A minibinder for ribosomal protein bL21, mutant by mutant

Our starting design is a 91-residue minibinder that lays its strands against those of bL21, a large ribosomal subunit protein from Candidatus Bipolaricaulota. The structures are computed, so take every effect on binding as a prediction, with no measurement behind it.

Target sequence: MYAVVEIGGKQYRVEAEAEIVHELLPTVNVGDKVTFDRVLLVRNGAGVEVGRPYLTGVKVVGEVMESGRGPKVIIRRFAPKKGYRRKKGHRQPYMRTRILAIEKG

Starting binder: GLEEKIFNFTAEAKGKTYNLTAIVTMEKGDLDPQKMTATLTVDGKDEDDPSVSVRQFFFEQDGETYVILLFFLEGEDQPIKEAVVNKNKPQ

Structure prediction before any mutation:
């Protein structure tokens, strides 16, 4: 059984006991339980439920394990005098969340 | 940017065998069913106007972007085929 959830403009395939790395949720801290209710798809064995765009009565429950910043991304141009900017290089904030359950209902 | 992929597969539904060749444009952020034109063969015979649609579900995993593609016959609520592709790799 898996679901596809939308978190912060991106989508993630999730199943119980799995972990996902997603963008920071500003109101959520490490150790908090979190509910994702923008569920696009649930596959349960042979059966598929598809949202339009989201399923109703389905949510994904997780627990935030970690919050941090990813590796620094440096963008370099072939012609560095024009259009070169170091401000494109930065670390992306992230959260790592363990999926507890896909709940119906 | 448009990224096109060609899908060739066989699926069984309604007691029939379907052969599908589809060109699918995968665009990030499109949550609606994508209409497509496809060559459809049923039990070894071509059909002129195939009624197949595709739903796309992008997801992130290990720094890669993947797409779940669900192919539906018109009037069916269950897909006749599922494919998962790495959007960063053409194959």
């Amino acid at each position: 059984m898996y679901a596809v959830v939308e978190i912060g403009g991106k989508q993630y395939r999730v199943e119980a006991e799995a972990e996902i790395v997603h963008e920071l949720l500003p109101t959520v801290n490490v150790g908090d339980k979190v509910t994702f209710d923008r569920v696009l798809l649930v596959r349960n064995g042979a059966g598929v439920e598809v949202g339009r765009p989201y399923l109703t009565g389905v949510k994904v429950v997780g627990e935030v394990m970690e919050s941090g910043r990813g590796p620094k991304v440096i963008i370099r141009r072939f012609a560095p005098k024009k259009g070169y900017r170091r401000k494109k290089g930065h670390r992306q904030p992230y959260m790592r969340t363990r999926i507890l359950a896909i709940e119906k209902g | 940017g448009l990224e096109e992929k060609i899908f060739n597969f066989t699926a069984e539904a309604k007691g029939k065998t379907y052969n599908l060749t589809a060109i699918v444009t995968m665009e990030k952020g499109d949550l609606d069913p994508q209409k497509m034109t496809a060559t459809l063969t049923v039990d070894g015979k071509d059909e002129d106007d195939p009624s197949v649609s595709v739903r796309q579900f992008f997801f992130e995993q290990d720094g890669e972007t993947y797409v779940i593609l669900l192919f539906f016959l018109e009037g069916e609520d269950q897909p006749i085929k599922e494919a998962v592709v790495n959007k960063n790799k053409p194959q």

On the binder's fourth strand, F57 rests on a hydrophobic patch formed by target L40, L41 and V50. Binder F59 lies against target Y12 and R13, and binder E60 pairs its backbone with that of target Q11. Further along, binder I68 meets target Y2, the loop carrying Q78 and P79 reaches target V48, and binder E82 makes a salt bridge with target R43. We compare each mutant with the best version so far, the working design.

We begin with F57G, at the ring that covers target L40, L41 and V50. Once it is in the sequence, predicted affinity is far lower, and the binder has no reliable placement. Glycine probably leaves the patch uncovered and may also loosen the strand. We keep F57.

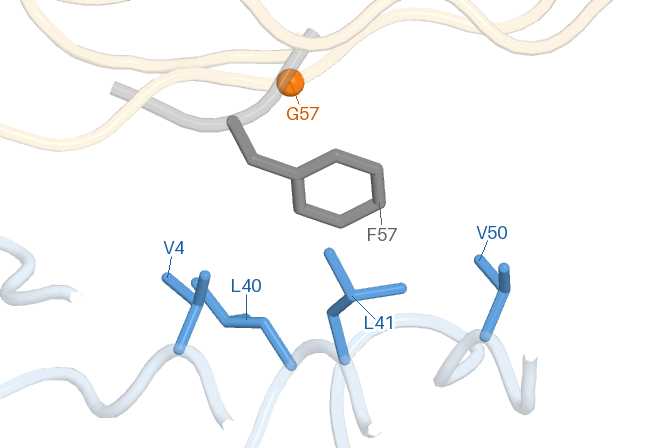
F57G laid onto the earlier pose, with the old side chain gray, the new residue orange, and target V4, L40, L41 and V50 blue. These views use one predicted model apiece and draw its polar contacts as dashes; the text follows the consensus of the predictions, so the two can differ.

F7Y adds a hydroxyl to a first-strand residue that has no lasting contact with the target. Here predicted binding goes up. The tyrosine makes no steady contact either, so the interface does not explain the gain. F7Y enters the working design.

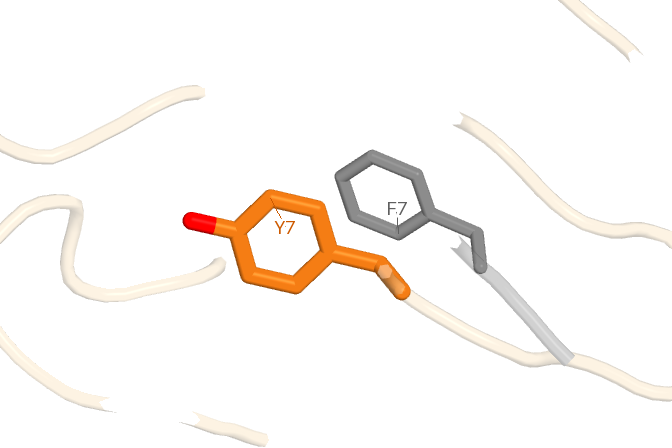
F7Y, with no target residue near enough to draw.

I68K/E82N changes an isoleucine lying against target Y2 and L41, and the glutamate paired with target R43. Compared with the working design, it produces much looser predicted binding, with no dependable pose. A charge on a greasy surface and a missing salt bridge could each be responsible. We take neither mutation.

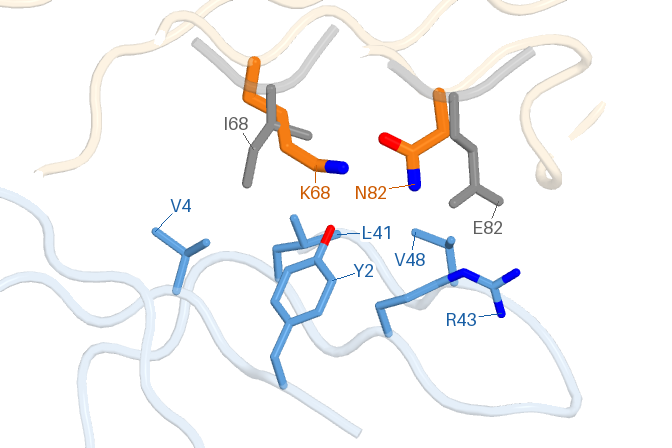
I68K/E82N laid onto the earlier pose, beside target Y2, V4, L41, R43 and V48.

F59Q replaces the ring that leans on target Y12 and R13. Modeled engagement of the target falls sharply, and the binder's position becomes uncertain. A flexible amide is probably a poor substitute for a flat aromatic face against these side chains. Phenylalanine stays.

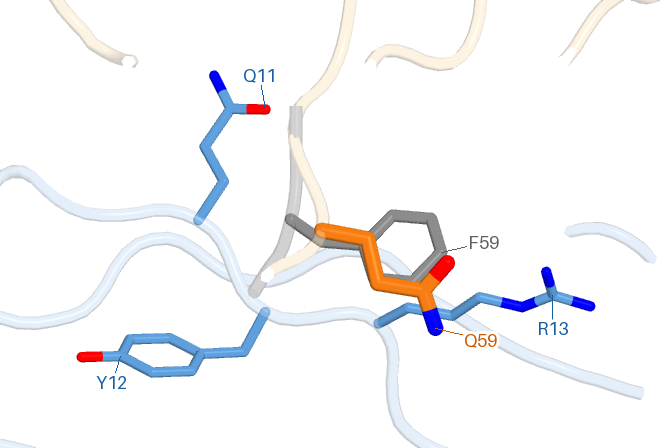
F59Q beside target Q11, Y12 and R13.

F58Q/E82Q alters a ring that only grazes target Q11, along with the partner of target R43. The model says this greatly weakens the interface, and it offers no trustworthy pose. Glutamine keeps the size of glutamate without its charge, which points to the salt bridge, but losing F58 could also disturb the binder's fold. We set both aside.

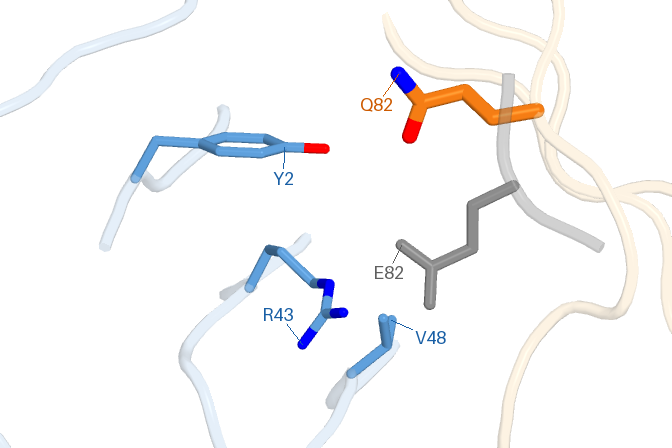
E82Q laid onto the earlier pose, near target Y2, R43 and V48.

F59Y/K87L changes the ring on target Y12 and R13, plus a loop lysine with no regular partner on the target. The pair appears beneficial to predicted binding. Binder Y59 lies against target Q11 and R13 and hydrogen bonds to that arginine, while binder Q34 gains a hydrogen bond to the backbone of target G9. L87 makes no steady contact, so keeping the ring and adding a hydroxyl is the likelier explanation, though we cannot separate the mutations. Both go forward.

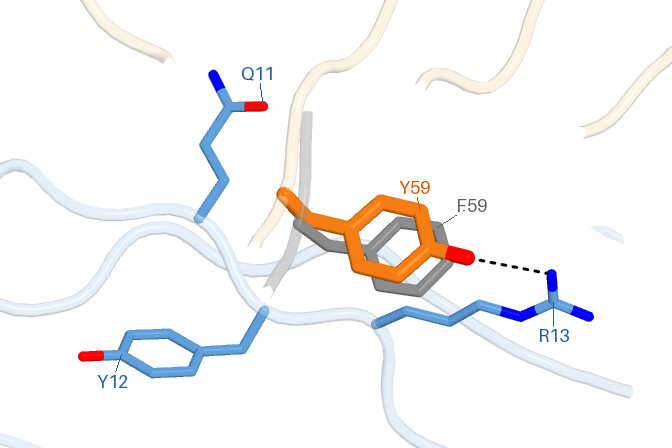
F59Y beside target Q11, Y12 and R13.

Y7F/Q34S restores phenylalanine away from the interface and shortens the glutamine that reaches target G9. With both in the sequence, expected affinity is about unchanged. Neither new residue holds a target contact. The bond to G9 seems dispensable, and so does the Y7 hydroxyl in this setting, unless the effects offset each other. We retain Y7 and Q34.

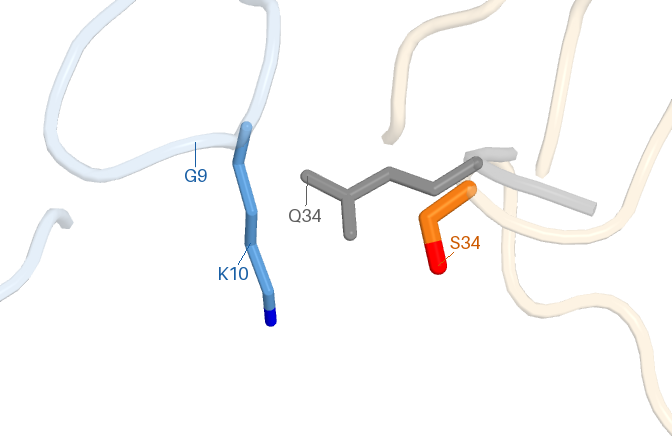
Q34S near target G9 and K10.

D43T changes a third-strand aspartate with no persistent target contact. We note that predicted binding goes up. Threonine also stays off the target, so contacts give no explanation, although it generally suits a strand better than aspartate and may steady the fold. T43 joins the working design.

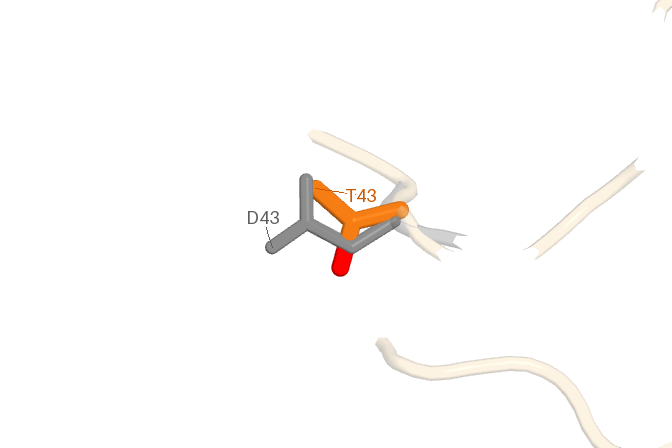
D43T, with the old binder laid onto the new pose and no target residue close enough to draw.

Q34Y/Y59E replaces the residues that hydrogen bond to target G9 and R13. Against the working design, it produces far looser predicted binding and no credible placement. Glutamate might seem a natural partner for arginine, but as with F59Q, the ring is gone. The bulk of Y34 may contribute too, and we keep neither.

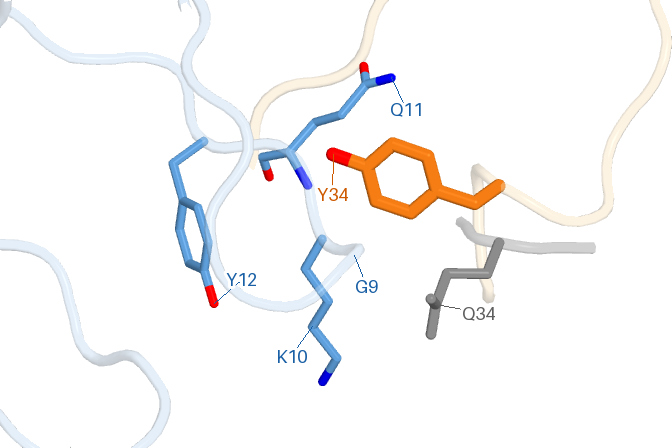
Q34Y laid onto the earlier pose, near target G9, K10, Q11 and Y12.

Q78N shortens the loop glutamine that hydrogen bonds to the backbone of target V48. Predicted engagement drops steeply. Asparagine merely brushes V48, and binder L70 loses its contact with target L41. The amide is the same, so the likely problem is reach. Q78 stays.

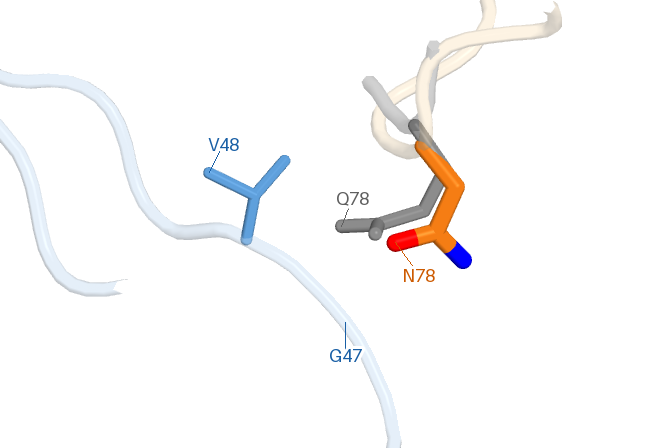
Q78N beside target G47 and V48.

E82W puts a large ring in place of the glutamate that lies along target R43 and pairs with its charge. The model says the interface is much weaker. Tryptophan touches target R43 and V48, and new contacts appear elsewhere, including a salt bridge from binder D77 to target R52. These apparently cannot repay the loss of the R43 salt bridge, the binder's Q78 hydrogen bond and its L70 contact with target L41. We keep E82.

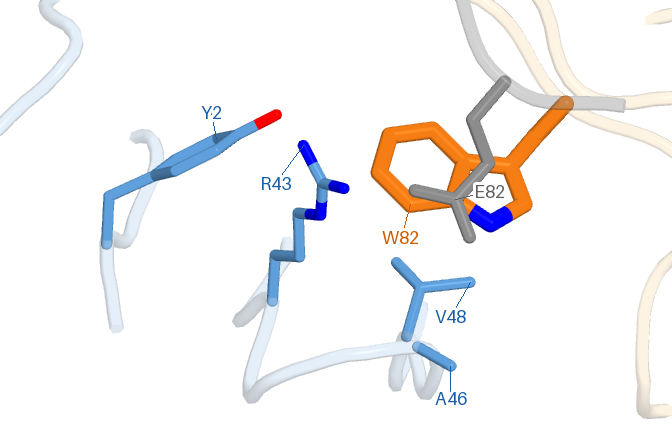
E82W among target Y2, R43, A46 and V48.

Q78I swaps the amide bonded to the backbone of target V48 for a branched hydrocarbon. It appears strongly detrimental to predicted binding. Isoleucine finds no stable contact, binder F57 leaves target V4, and binder Y59 loses its hydrogen bond to target R13. Although the neighbor is a valine, what seems to matter is its polar backbone. The working design stands.

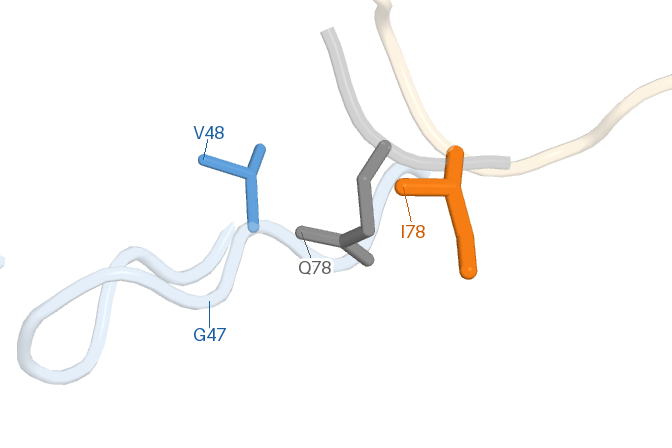
Q78I beside target G47 and V48.

G1D/F57L changes the binder's first residue, which has no settled contact, and the ring on target V4, L40 and L41. Once both are in, predicted affinity is far lower. D1 stays free, while leucine reaches L40 and L41 but misses V4, and binder I68 and L70 come away from target L41. The smaller side chain probably underfills the patch, though D1 is not tested alone. Neither is carried forward.

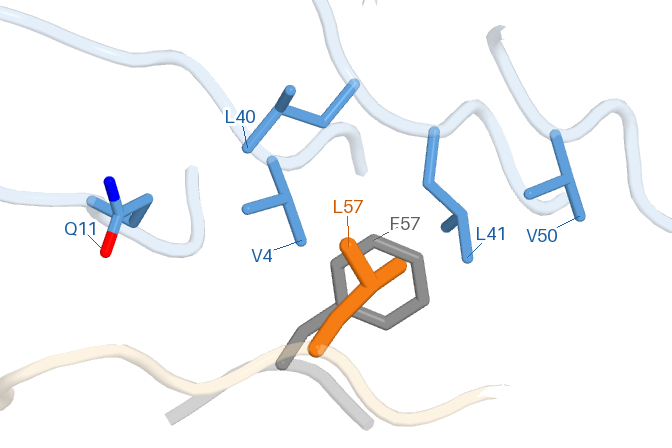
F57L among target V4, Q11, L40, L41 and V50.

V54M/V84E replaces one valine with no steady target contact and another, on the sixth strand, that just skims target R13. Here computed binding goes up. E84 lies against R13 and forms a salt bridge with it, while M54 stays off the target. Binder Q34 also picks up target K10, and binder Y59 gives up its hydrogen bond to R13. The new charge pair is the plausible cause, though M54 may share the credit. We adopt both.

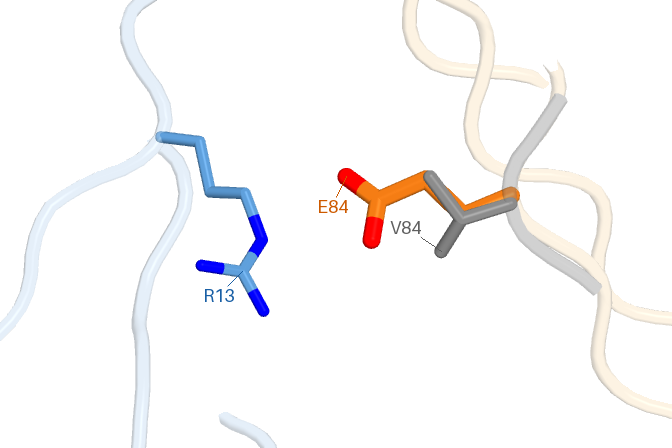
V84E beside target R13.

R55W/E84Q changes an arginine that rests on target V50 and hydrogen bonds to the backbone of target G51, and neutralizes the partner of target R13. Relative to the working design, it produces looser predicted binding. Tryptophan touches target V50 and R52 without the backbone bond, and glutamine hydrogen bonds to target Y2 and R13 without the salt bridge. Either loss could account for the decline, so R55 and E84 remain.

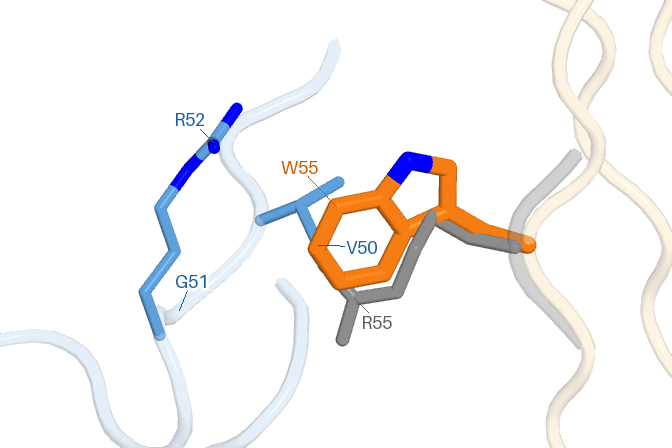
R55W beside target V50, G51 and R52.

F57V/D77V alters the ring on target V4, L40 and L41, and a loop aspartate at the fringe of target V48. Modeled engagement wanes severely. V57 touches the same residues and V77 remains marginal, but binder E84 no longer lies snugly on target R13, and binder R55 comes near the like charge of target R52. Touching the patch is probably not the same as filling it, although D77V may add to the cost. We decline both.

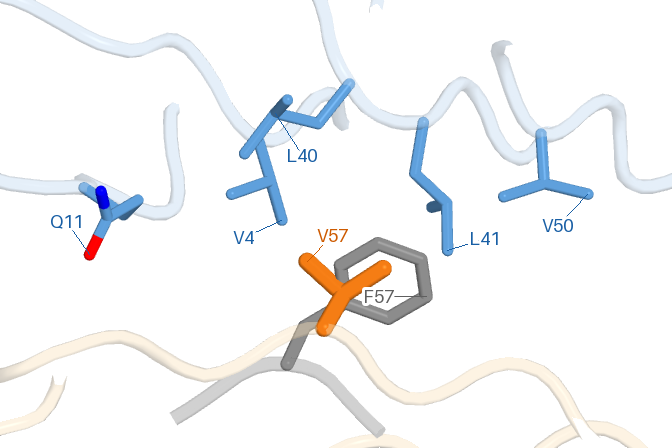
F57V among target V4, Q11, L40, L41 and V50.

Q78G removes the side chain that bonds to the backbone of target V48. The model says this weakens the interface, and glycine holds no target contact. All the replacements here lose that hydrogen bond, which supports its importance. The contacts do not explain why this penalty is milder than with asparagine or isoleucine, and the working design has changed in between. We keep Q78.

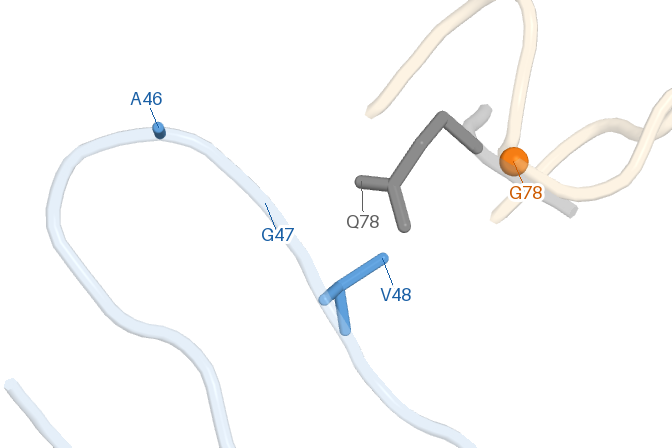
Q78G near target A46, G47 and V48.

The best design overall is therefore F7Y/D43T/V54M/F59Y/V84E/K87L. It has a confidently modeled interface and is predicted to bind far better than the start.

Final binder: GLEEKIYNFTAEAKGKTYNLTAIVTMEKGDLDPQKMTATLTVTGKDEDDPSVSMRQFFYEQDGETYVILLFFLEGEDQPIKEAEVNLNKPQ

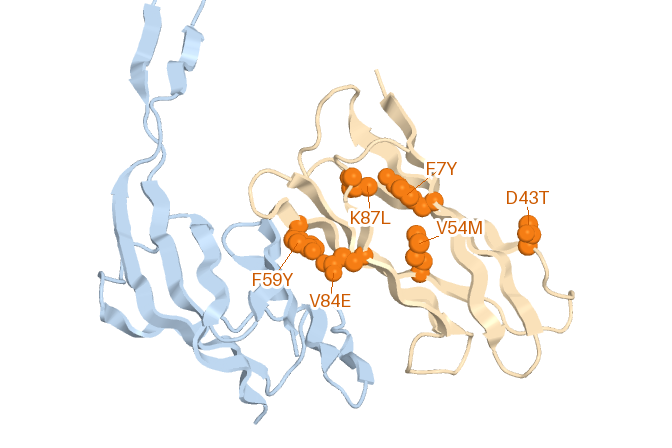
The whole final complex, with the target pale blue, the binder pale orange, and side chains that differ from the start as orange spheres.

So what does this target want? The predictions favor a hydrophobic center, with phenylalanine at binder position 57 over target V4, L40 and L41, supported by binder I68 and L70. They favor an aromatic ring at 59 against target R13, and glutamates at 82 and 84 facing target R43 and R13. At 78 they favor glutamine, long enough to hydrogen bond to the backbone of target V48, and binder R55 may do similar work at target G51. They argue against shrinking 57, removing the ring at 59, or shortening 78 or making it greasy. They also disfavor trading either glutamate for a neutral residue or putting a charge at 68, although the evidence at 68 and 84 comes only from paired mutations.